The target is Beta-hydroxyacyl-ACP dehydratase, from Hyphomicrobiales.

Target sequence: MRLEYFQMLDRFVEVKADERWIRTESKVPMESPVFEGHFPGYPLMPGVLLIENMAQTCGWLVSAITGFTGLPVLAGVKEAKVRGAVFPGMELSTEGKIIHDGSGFAIADGKIKSGTTAIADARLTYRIIPYPSPEFQNTMVTWARQLDFPLDDFRKVDSKS
Starting binder sequence: GDDDKELLKRLIKILTKFEESIFGDEDSDFDKEELRDLWDKLPKRNPKVRKYFFFFVFFVLYN

Here is the predicted structure of the unmutated complex.
């Protein structure tokens, strides 16, 4: 993870198209400007960045479900809980599952663990909006390819059947 | 640079105040306009800064 770059995810571990489910992994850095300020003498992962980790995990899944034709924007955070403190060097596993999608919205559940320890969970609501430009869409698709995201598993089925 | 670090630290501090309204009871002395200003000043097109992926900031600013 590079907290200063809002890069919350290191690896896509499993992406299950038929289950609308994803798991990611990330390692909390030993040092960051974020930890210098939060808190001096006591480095602690901010709870908002745990929410962001879940939002990015689920957001990739939402993007993939649309075939990268719609941009997920976080519109709601519900039932958010931080269950454990997160310190530098910890390894995080984050699961996301789309519960519902339709009418330009998606609802997903995110869960973070470290080993067997529950860290955080939330229910996330996304609005799915048009990309602000074709350049933005191309950037997202390029990133998915560079990260070896399984794009072909999530392409919309052609209506030519 | 060092200026980007200070902007980032301030941004996280403001978001942490808002976080308290998500996880518990609180009255937040939250400066949304300062958050927007800090977010706008962070480099946008640097590969090291991915501001379009900061879902929580977007949620706070536009909802």
């Amino acid at each position: 993870m590079r907290l200063e770059y809002f890069q919350m995810l290191d690896r896509f571990v499993e992406v299950k198209a038929d289950e609308r489910w994803i798991r990611t992994e990330s390692k909390v850095p030993m040092e960051s400007p974020v930890f210098e300020g939060h808190f001096p003498g006591y480095p602690l992962m901010p709870g908002v960045l745990l929410i962001e980790n879940m939002a990015q995990t689920c957001g990739w899944l939402v993007s993939a479900i649309t075939g990268f034709t719609g941009l997920p924007v976080l519109a709601g955070v519900k039932e958010a809980k931080v269950r454990g403190a997160v310190f530098p060097g910890m390894e995080l596993s984050t699961e996301g599952k789309i519960i519902h999608d339709g009418s330009g919205f998606a609802i997903a559940d995110g869960k973070i663990k470290s080993g067997t320890t529950a860290i955080a969970d939330a229910r996330l609501t996304y609005r799915i909006i048009p990309y602000p430009s074709p350049e933005f869409q191309n950037t997202m698709v390029t990133w998915a390819r560079q990260l070896d995201f399984p794009l072909d598993d999530f392409r919309k089925v052609d209506s030519k059947s | 640079g060092d200026d980007d670090k200070e902007l980032l630290k301030r941004l996280i501090k403001i978001l942490t105040k808002f976080e308290e309204s998500i996880f518990g009871d609180e009255d937040s002395d939250f400066d949304k306009e300062e958050l927007r200003d800090l977010w706008d000043k962070l480099p946008k097109r640097n590969p090291k800064v991915r501001k379009y992926f900061f879902f929580f900031v977007f949620f706070v600013l536009y909802n």

Complex structures and binding outcomes alike are computed, with each mutant judged by the interface the model predicts for it; nothing here is measured.

Tried F56->V on the starting design; predicted binding to the target rises plainly. Position 56 lies at the beginning of the binder's third helix. In the parent sequence F56 packs against target V48 and I51, and its backbone hydrogen-bonds to E52. The valine keeps the I51 contact and the backbone hydrogen bond, touches E52 as well, and gives up V48. Nearby, binder F53 loses its contact with target M140. A smaller hydrophobic side chain may simply fit this spot better, though the contacts alone do not prove it. F56->V is carried forward into the new parent sequence.

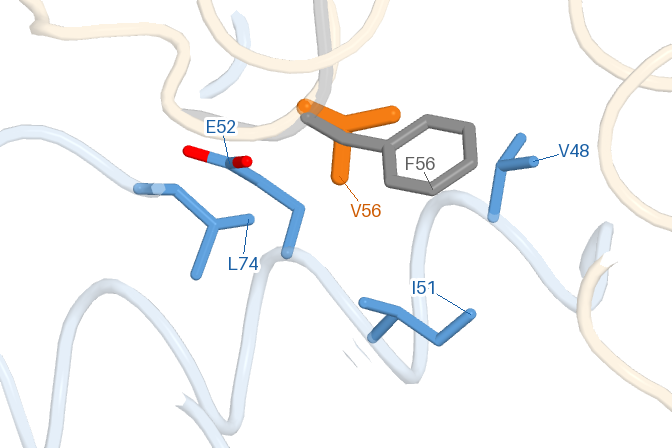
Close-up of F56->V, with the old side chain in gray, the new one in orange and target residues V48, I51, E52 and L74 in blue. The close-ups each come from a single predicted structure, whose polar contacts are dashed; the description keeps to bonds found in a majority of the models.

The double substitution L15->E plus F23->H is, by prediction, strongly unfavorable for binding. Both residues sit on the target-facing side of helix 1. In the parent sequence L15 packs against target V48, while F23 fills a patch formed by G47, I51, A80, K81 and V82. For the mutant the model finds no reliable placement, so no new contacts can be read at either position. A likely reason is that a charged glutamate and a polar histidine are poor substitutes for greasy side chains on a largely hydrophobic surface. The pair cannot be separated, and the parent sequence stands.

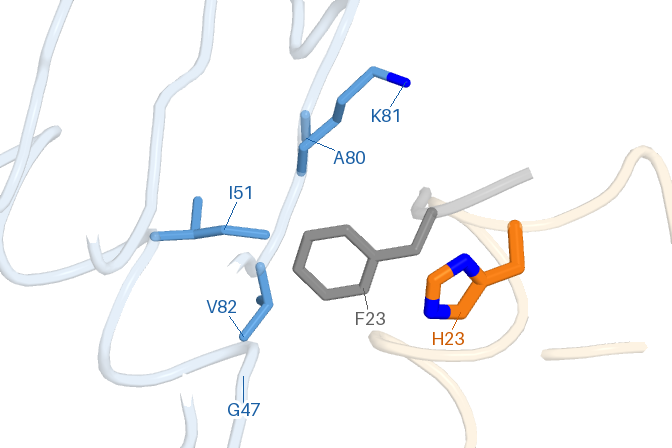
Close-up of F23->H, with the variant laid onto the earlier design's pose and target residues G47, I51, A80, K81 and V82 drawn.

Variant F54->W plus F59->T on the binder; predicted affinity is far lower than that of the parent sequence. F54, in the loop before helix 3, packs against target F6, L49 and E52; the tryptophan retains only F6. F59, within helix 3, lies along the target strand residues L74, A75, G76 and V77; threonine replaces that packing with a side-chain hydrogen bond to the backbone of L74. Binder W39 and L42 also lose their contacts with F6, while L15 gains one. The lost hydrophobic contact at both positions probably matters, but the shares of the two substitutions are unknown. Neither is kept.

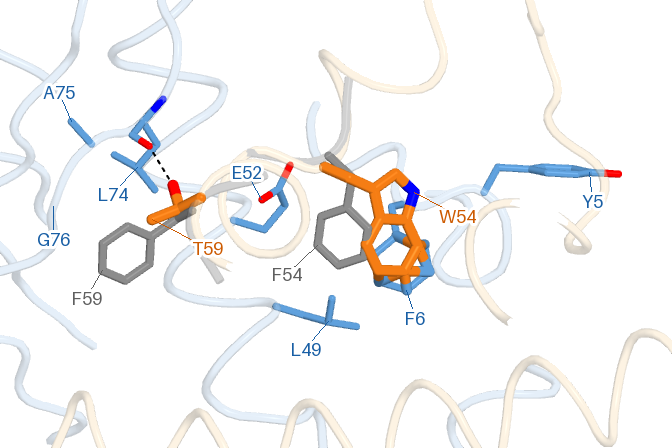
Close-up of F54->W and F59->T, with target residues Y5, F6, L49, E52, L74, A75 and G76 drawn.

Given L15->Q plus F23->W, the mutant is expected to fall far short of the parent sequence in binding the target. These are again the helix 1 positions that rest on V48 and on the G47, I51, A80, K81 and V82 patch. As with the glutamate and histidine pair, the model offers no trustworthy placement for either new side chain. Glutamine is polar where leucine is greasy, and tryptophan is bulkier than phenylalanine, so either change could be harmful; the result does not say which. The parent sequence is unchanged.

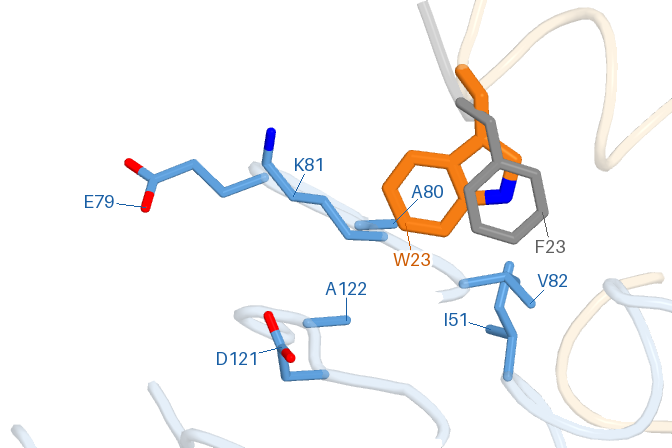
Close-up of F23->W, with the variant laid onto the earlier design's pose and target residues I51, E79, A80, K81, V82, D121 and A122 drawn.

What happens to predicted binding with V49->Q is that it goes down, plainly. V49 belongs to the loop between helices 2 and 3, where it packs against target Y5 and F6. Q49 makes no steady contact with the target, and its neighbor K48 loses Y5 too. F53 regains M140, which evidently does not compensate. The inference is that a polar amide is a weaker partner than valine for these two aromatic rings. Since this substitution stands alone, the predicted loss belongs to it, and the parent sequence keeps V49.

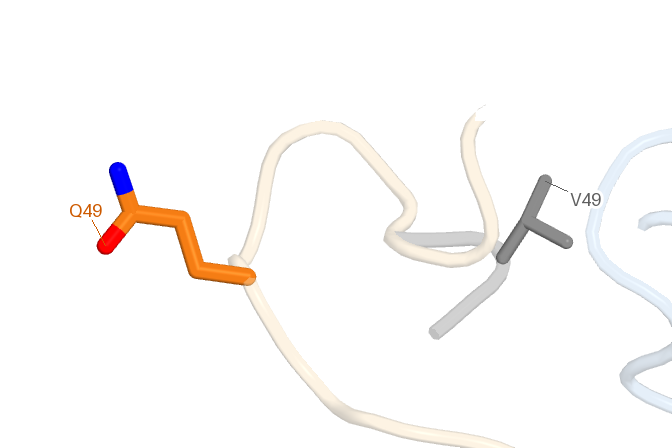
Close-up of V49->Q, with the old binder laid onto the new pose and no target residue close enough to be drawn.

Tried N46->E; binding to the target drops, per model, by a plain margin. N46 is in the same loop and packs against target Y5. The glutamate has no steady target contact, and the surroundings rearrange: K48 and Y52 lose Y5, and V49 loses F6. Binder R45 now packs against Y5 but comes near target R2, which carries the same charge, while Y52 picks up F136. Loss of packing around Y5 is the most probable reason for the decline. N46 remains.

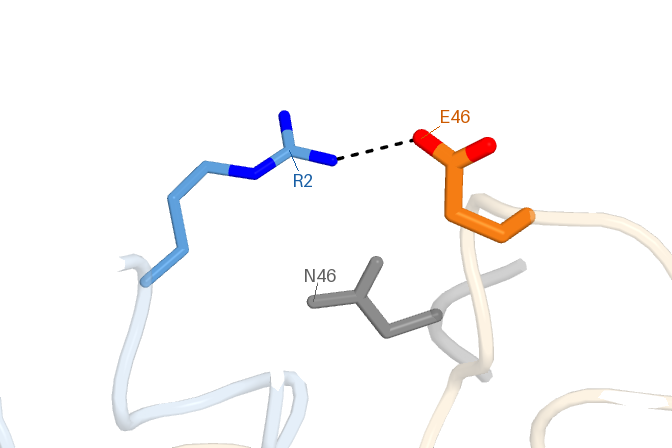
Close-up of N46->E, with the old binder laid onto the new pose and target residue R2 drawn.

K5->Y plus F54->Y is, in the model, highly unfavorable for binding. K5, near the start of helix 1, packs against target P33 and forms a salt bridge with E36. Tyrosine keeps the proline contact but has no positive charge to pair with E36. At position 54 the new tyrosine holds on to target F6 and hydrogen-bonds through its side chain to the backbone of the target's own Y5, yet contacts with L49 and E52 disappear. Elsewhere, L8, L42 and V49 leave F6 while I12 and L15 reach it. The missing salt bridge and the reduced packing may both contribute; the pair does not show how much. The parent sequence stands.

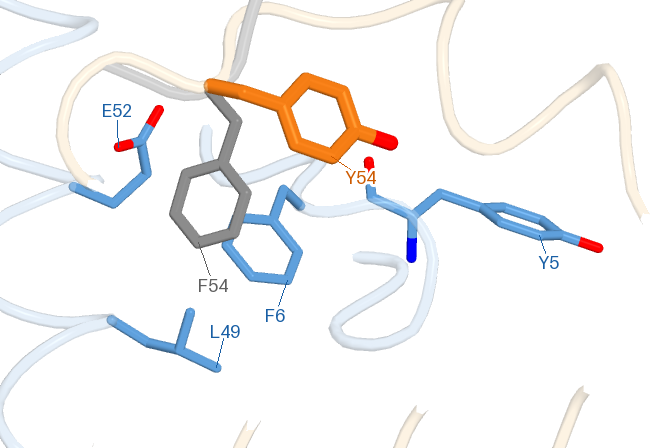
Close-up of F54->Y, with target residues Y5, F6, L49 and E52 drawn.

Variant K48->Y plus F53->R on the binder; predicted affinity decreases plainly relative to the parent sequence. Y48 keeps the loop's contact with target Y5 and adds W143. F53, in the parent sequence, packs against V73 and hydrogen-bonds through its backbone to Q56; R53 packs instead against L71 and F136, without that hydrogen bond. Y52 also loses Y5. One plausible reason is that a charged arginine is ill suited to a hydrophobic patch, but the two substitutions were not tested apart. Both are dropped.

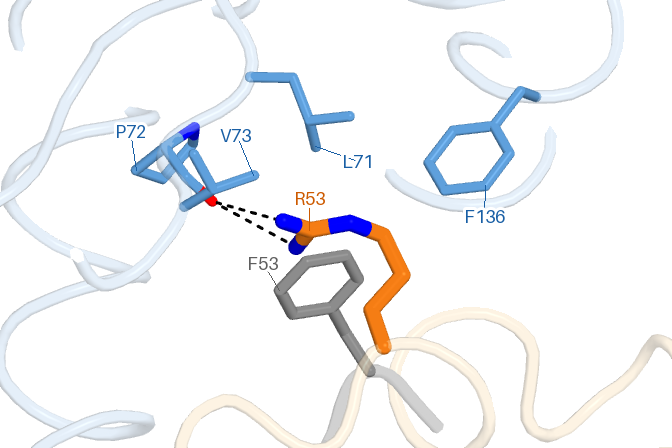
Close-up of F53->R, with target residues L71, P72, V73 and F136 drawn.

Given F53->M plus N63->Q, the mutant is expected to roughly equal the parent sequence in binding the target. M53 preserves the backbone hydrogen bond to Q56 and trades V73 for W60, M140 and W143. N63, the last residue of the chain, only grazes L74 and A75, and glutamine there has no steady contact. R50 gains a backbone-to-backbone hydrogen bond with Y5 and packs against Q7 and W143, whereas Y52 loses Y5 and Q7. Methionine is also hydrophobic, which may be why position 53 tolerates it, at least in this pairing. With no predicted gain, the parent sequence is retained.

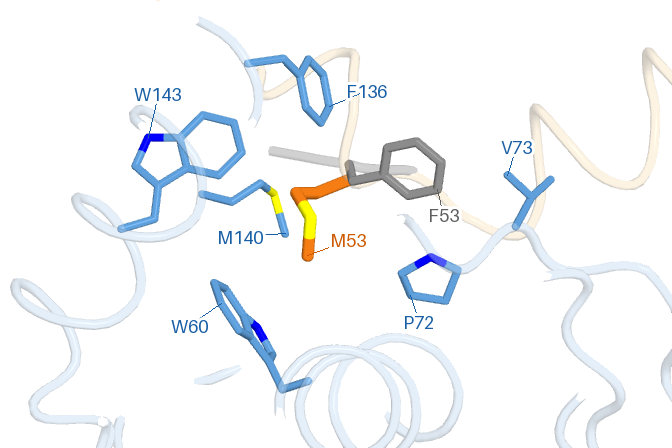
Close-up of F53->M, with target residues W60, P72, V73, F136, M140 and W143 drawn.

What happens to predicted binding with L15->F is that it goes down, plainly. The helix 1 side chain packs against V48 both before and after. Around it, F55 gains P72 and V56 gains V48, while I12 loses P46. These contacts do not account for the result; the larger ring may crowd the helix against the target, but that is only a guess. L15 stays.

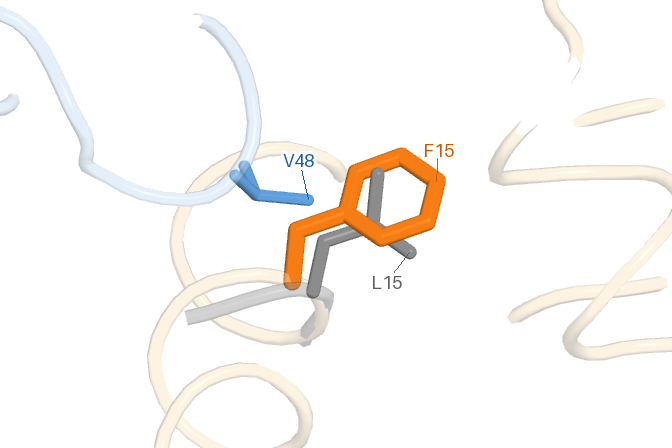
Close-up of L15->F, with target residue V48 drawn.

Tried I22->L plus F55->S; binding to the target rises plainly, per model. At position 22, late in helix 1, isoleucine only brushes I51, V77 and A80, while leucine packs firmly against V77. The loop residue F55 packs against E52, A55, Q56, V73, L74 and Y126 and hydrogen-bonds to E52 through its backbone. Serine gives up that broad packing and keeps a hydrogen bond to E52. K48 and R50 add backbone hydrogen bonds, to Q7 and Y5 respectively, but E19 loses the one its side chain made to the backbone of G47. A small polar residue may suit the charged E52, yet the gain belongs to the pair. Both substitutions join F56->V in the new parent sequence.

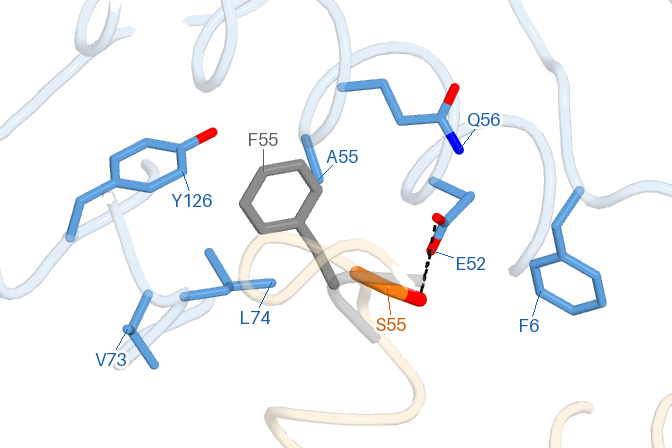
Close-up of F55->S, with target residues F6, E52, A55, Q56, V73, L74 and Y126 drawn.

V49->Q plus K51->Q is, by prediction, severely unfavorable for binding. V49 packs against Y5 in the parent sequence; Q49 merely grazes W143. K51 is a marginal contact from the start, brushing W143, and Q51 brushes F136 instead. N46 and K48 both lose Y5, and K9 loses its salt bridge with E36. Replacing valine with a polar residue again coincides with poorer packing around Y5, consistent with V49->Q tested alone, though K51->Q may add to the damage. The parent sequence holds.

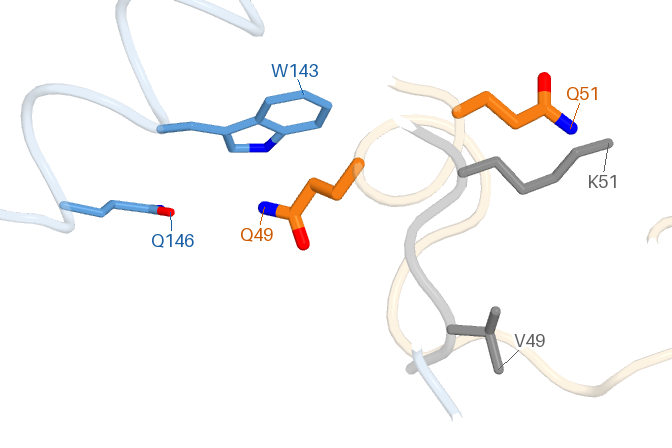
Close-up of V49->Q and K51->Q, with the old binder laid onto the new pose and target residues W143 and Q146 drawn.

Variant Y52->S on the binder; predicted affinity decreases plainly relative to the parent sequence. Y52, in the loop leading to helix 3, packs against Q56, W60 and W143. Serine barely reaches W143 and leaves the rest. The side chain of E19 recovers its hydrogen bond to the backbone of G47, without making up the difference. The straightforward inference is that serine is too small to replace an aromatic ring beside two tryptophans. As a lone substitution, it ties the predicted loss to position 52, and Y52 remains.

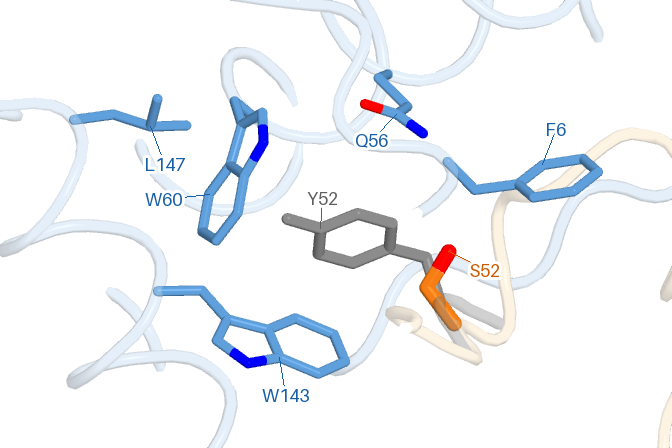
Close-up of Y52->S, with target residues F6, Q56, W60, W143 and L147 drawn.

Given V49->W plus R50->W, the mutant is expected to fall far short of the parent sequence in binding the target. W49 exchanges Y5 for F136. R50 packs against Q7 and W143, hydrogen-bonds to Q146 and shares a backbone-to-backbone hydrogen bond with Y5; W50 packs against W60, F136 and W143 but has none of those hydrogen bonds. K48 loses Y5 and Q7 as well. Added aromatic contact apparently does not repay the lost polar ones, although the effects of the two tryptophans cannot be divided. Neither is carried forward.

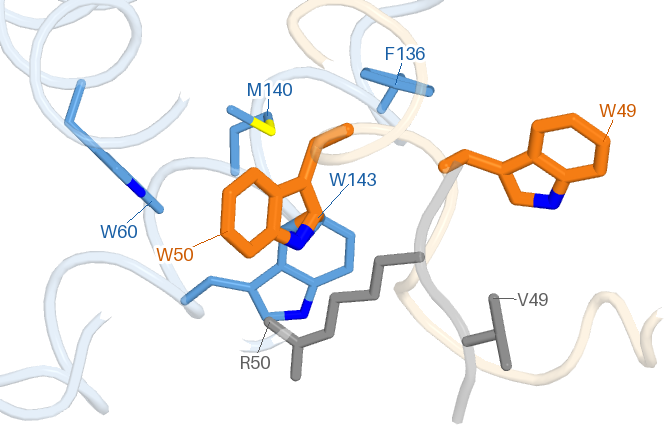
Close-up of V49->W and R50->W, with the old binder laid onto the new pose and target residues W60, F136, M140 and W143 drawn.

What happens to predicted binding with L11->F plus E19->S is that it goes up, plainly. Both positions are on helix 1. L11 packs against target F6, and so does F11, now ring against ring in character. E19 packs against G47 and V48 and hydrogen-bonds to the backbone of V48; S19 keeps only V48. Meanwhile F23 gains G47 and I51, and L22 gains I51, while I12 loses P46 and L15 loses F6. The aromatic residue facing F6 may help, but the contacts do not settle which substitution matters. Both enter the parent sequence, alongside F56->V, I22->L and F55->S.

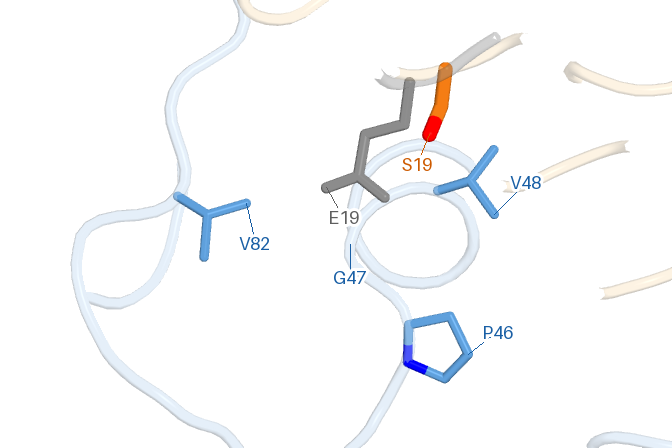
Close-up of E19->S, with target residues P46, G47, V48 and V82 drawn.

Tried D3->S plus Y52->S; binding to the target drops plainly, per model. D3, near the front end of the binder, has no steady target contact, and neither does S3. Y52 now packs against Q56, W60, M140 and W143, of which serine only grazes W143. The outcome matches that of Y52->S alone on the previous parent sequence, so lost aromatic packing is the likely cause. The parent sequence is unchanged.

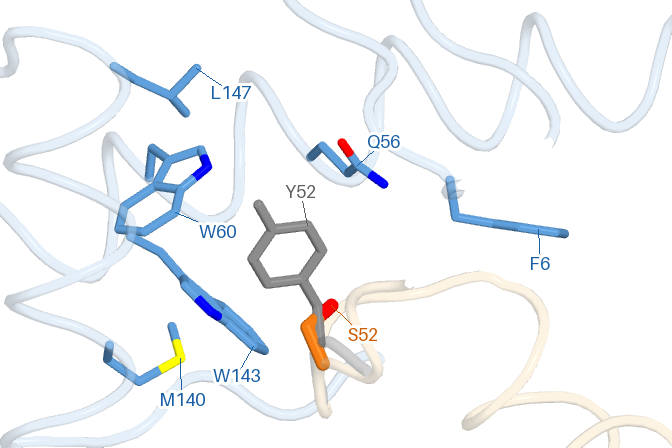
Close-up of Y52->S, with target residues F6, Q56, W60, M140, W143 and L147 drawn.

L8->F plus Y52->D is, in the model, extremely unfavorable for binding. L8, early in helix 1, packs against E4, F6, P33 and V34; phenylalanine keeps most of this, exchanging P33 for L3. D52 touches F136 and abandons Q56, W60, M140 and W143. Since position 8 stays well packed, a small charged residue in an aromatic setting seems the likelier problem, but L8->F was never tried by itself. Both are rejected.

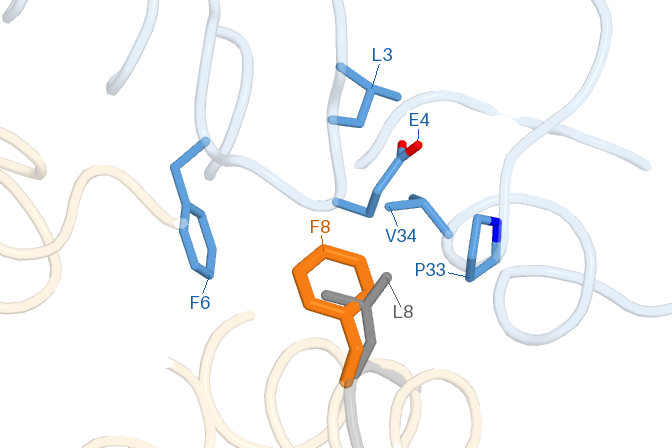
Close-up of L8->F, with target residues L3, E4, F6, P33 and V34 drawn.

Variant N46->D plus Y52->S on the binder; predicted affinity falls far below that of the parent sequence. N46 packs against Y5, whereas D46 only skims Q7. S52 keeps W143 but not Q56, W60 or M140. R45 moves in to pack against and hydrogen-bond to Y5, while K48 loses Y5 and R50 loses its backbone hydrogen bond there. Weakened contact at both positions fits the decline, and the parent sequence stands.

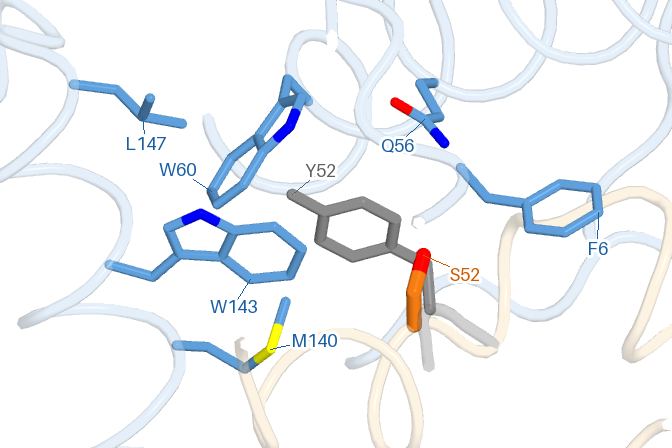
Close-up of Y52->S in the mutant that also carries N46->D, with target residues F6, Q56, W60, M140, W143 and L147 drawn.

The best design overall is therefore the starting sequence with L11->F, E19->S, I22->L, F55->S and F56->V. It is predicted to bind far better than the start, through an interface the model places with confidence.

Final binder sequence: GDDDKELLKRFIKILTKFSESLFGDEDSDFDKEELRDLWDKLPKRNPKVRKYFFSVVFFVLYN

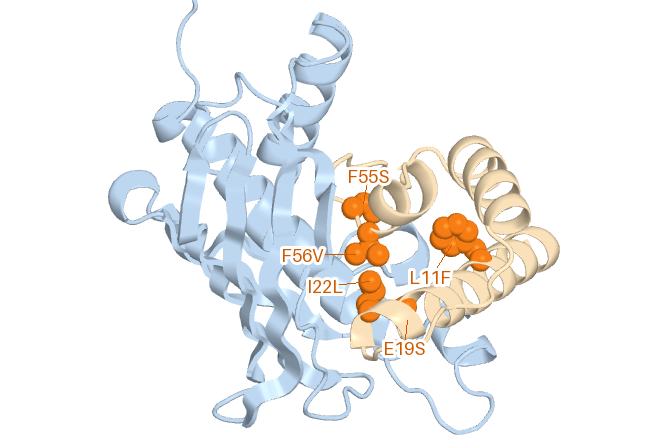
The whole final complex, with the target in pale blue, the binder in pale orange and the side chains that differ from the start as orange spheres.

Taken together, the predictions favor a binder that lays a hydrophobic helix along the target and closes the interface with an aromatic loop. On helix 1, L8, F11, I12, L15, L22 and F23 meet a surface that includes F6, V34, V48, I51 and V77. Position 15 favors leucine: phenylalanine alone is predicted to be worse, and glutamate and glutamine each appear in strongly unfavorable pairs. Those pairs also changed F23, so its preference for phenylalanine is likely rather than isolated. At the front of the helix, K5 and K9 suit the negative charge of E36, and a lysine is worth keeping at each.

In the loop, target Y5 favors N46 and a small hydrophobic V49, with acidic residues at 46 and glutamine at 49 best avoided. Y52 should stay a large aromatic residue among Q56, W60, M140 and W143; serine is predicted to be worse even alone. Position 53 appears to accept phenylalanine or methionine, while arginine is doubtful. F54 and F59 are best left as phenylalanine, though their replacements were tested only in pairs. Next to E52, serine at 55 came with a predicted gain shared with L22, and valine at 56 is favored over phenylalanine on its own evidence. Bulk is thus no virtue in itself here: the predictions favor hydrophobic side chains sized to their site, and polar ones where the target offers a charge or a hydrogen bond.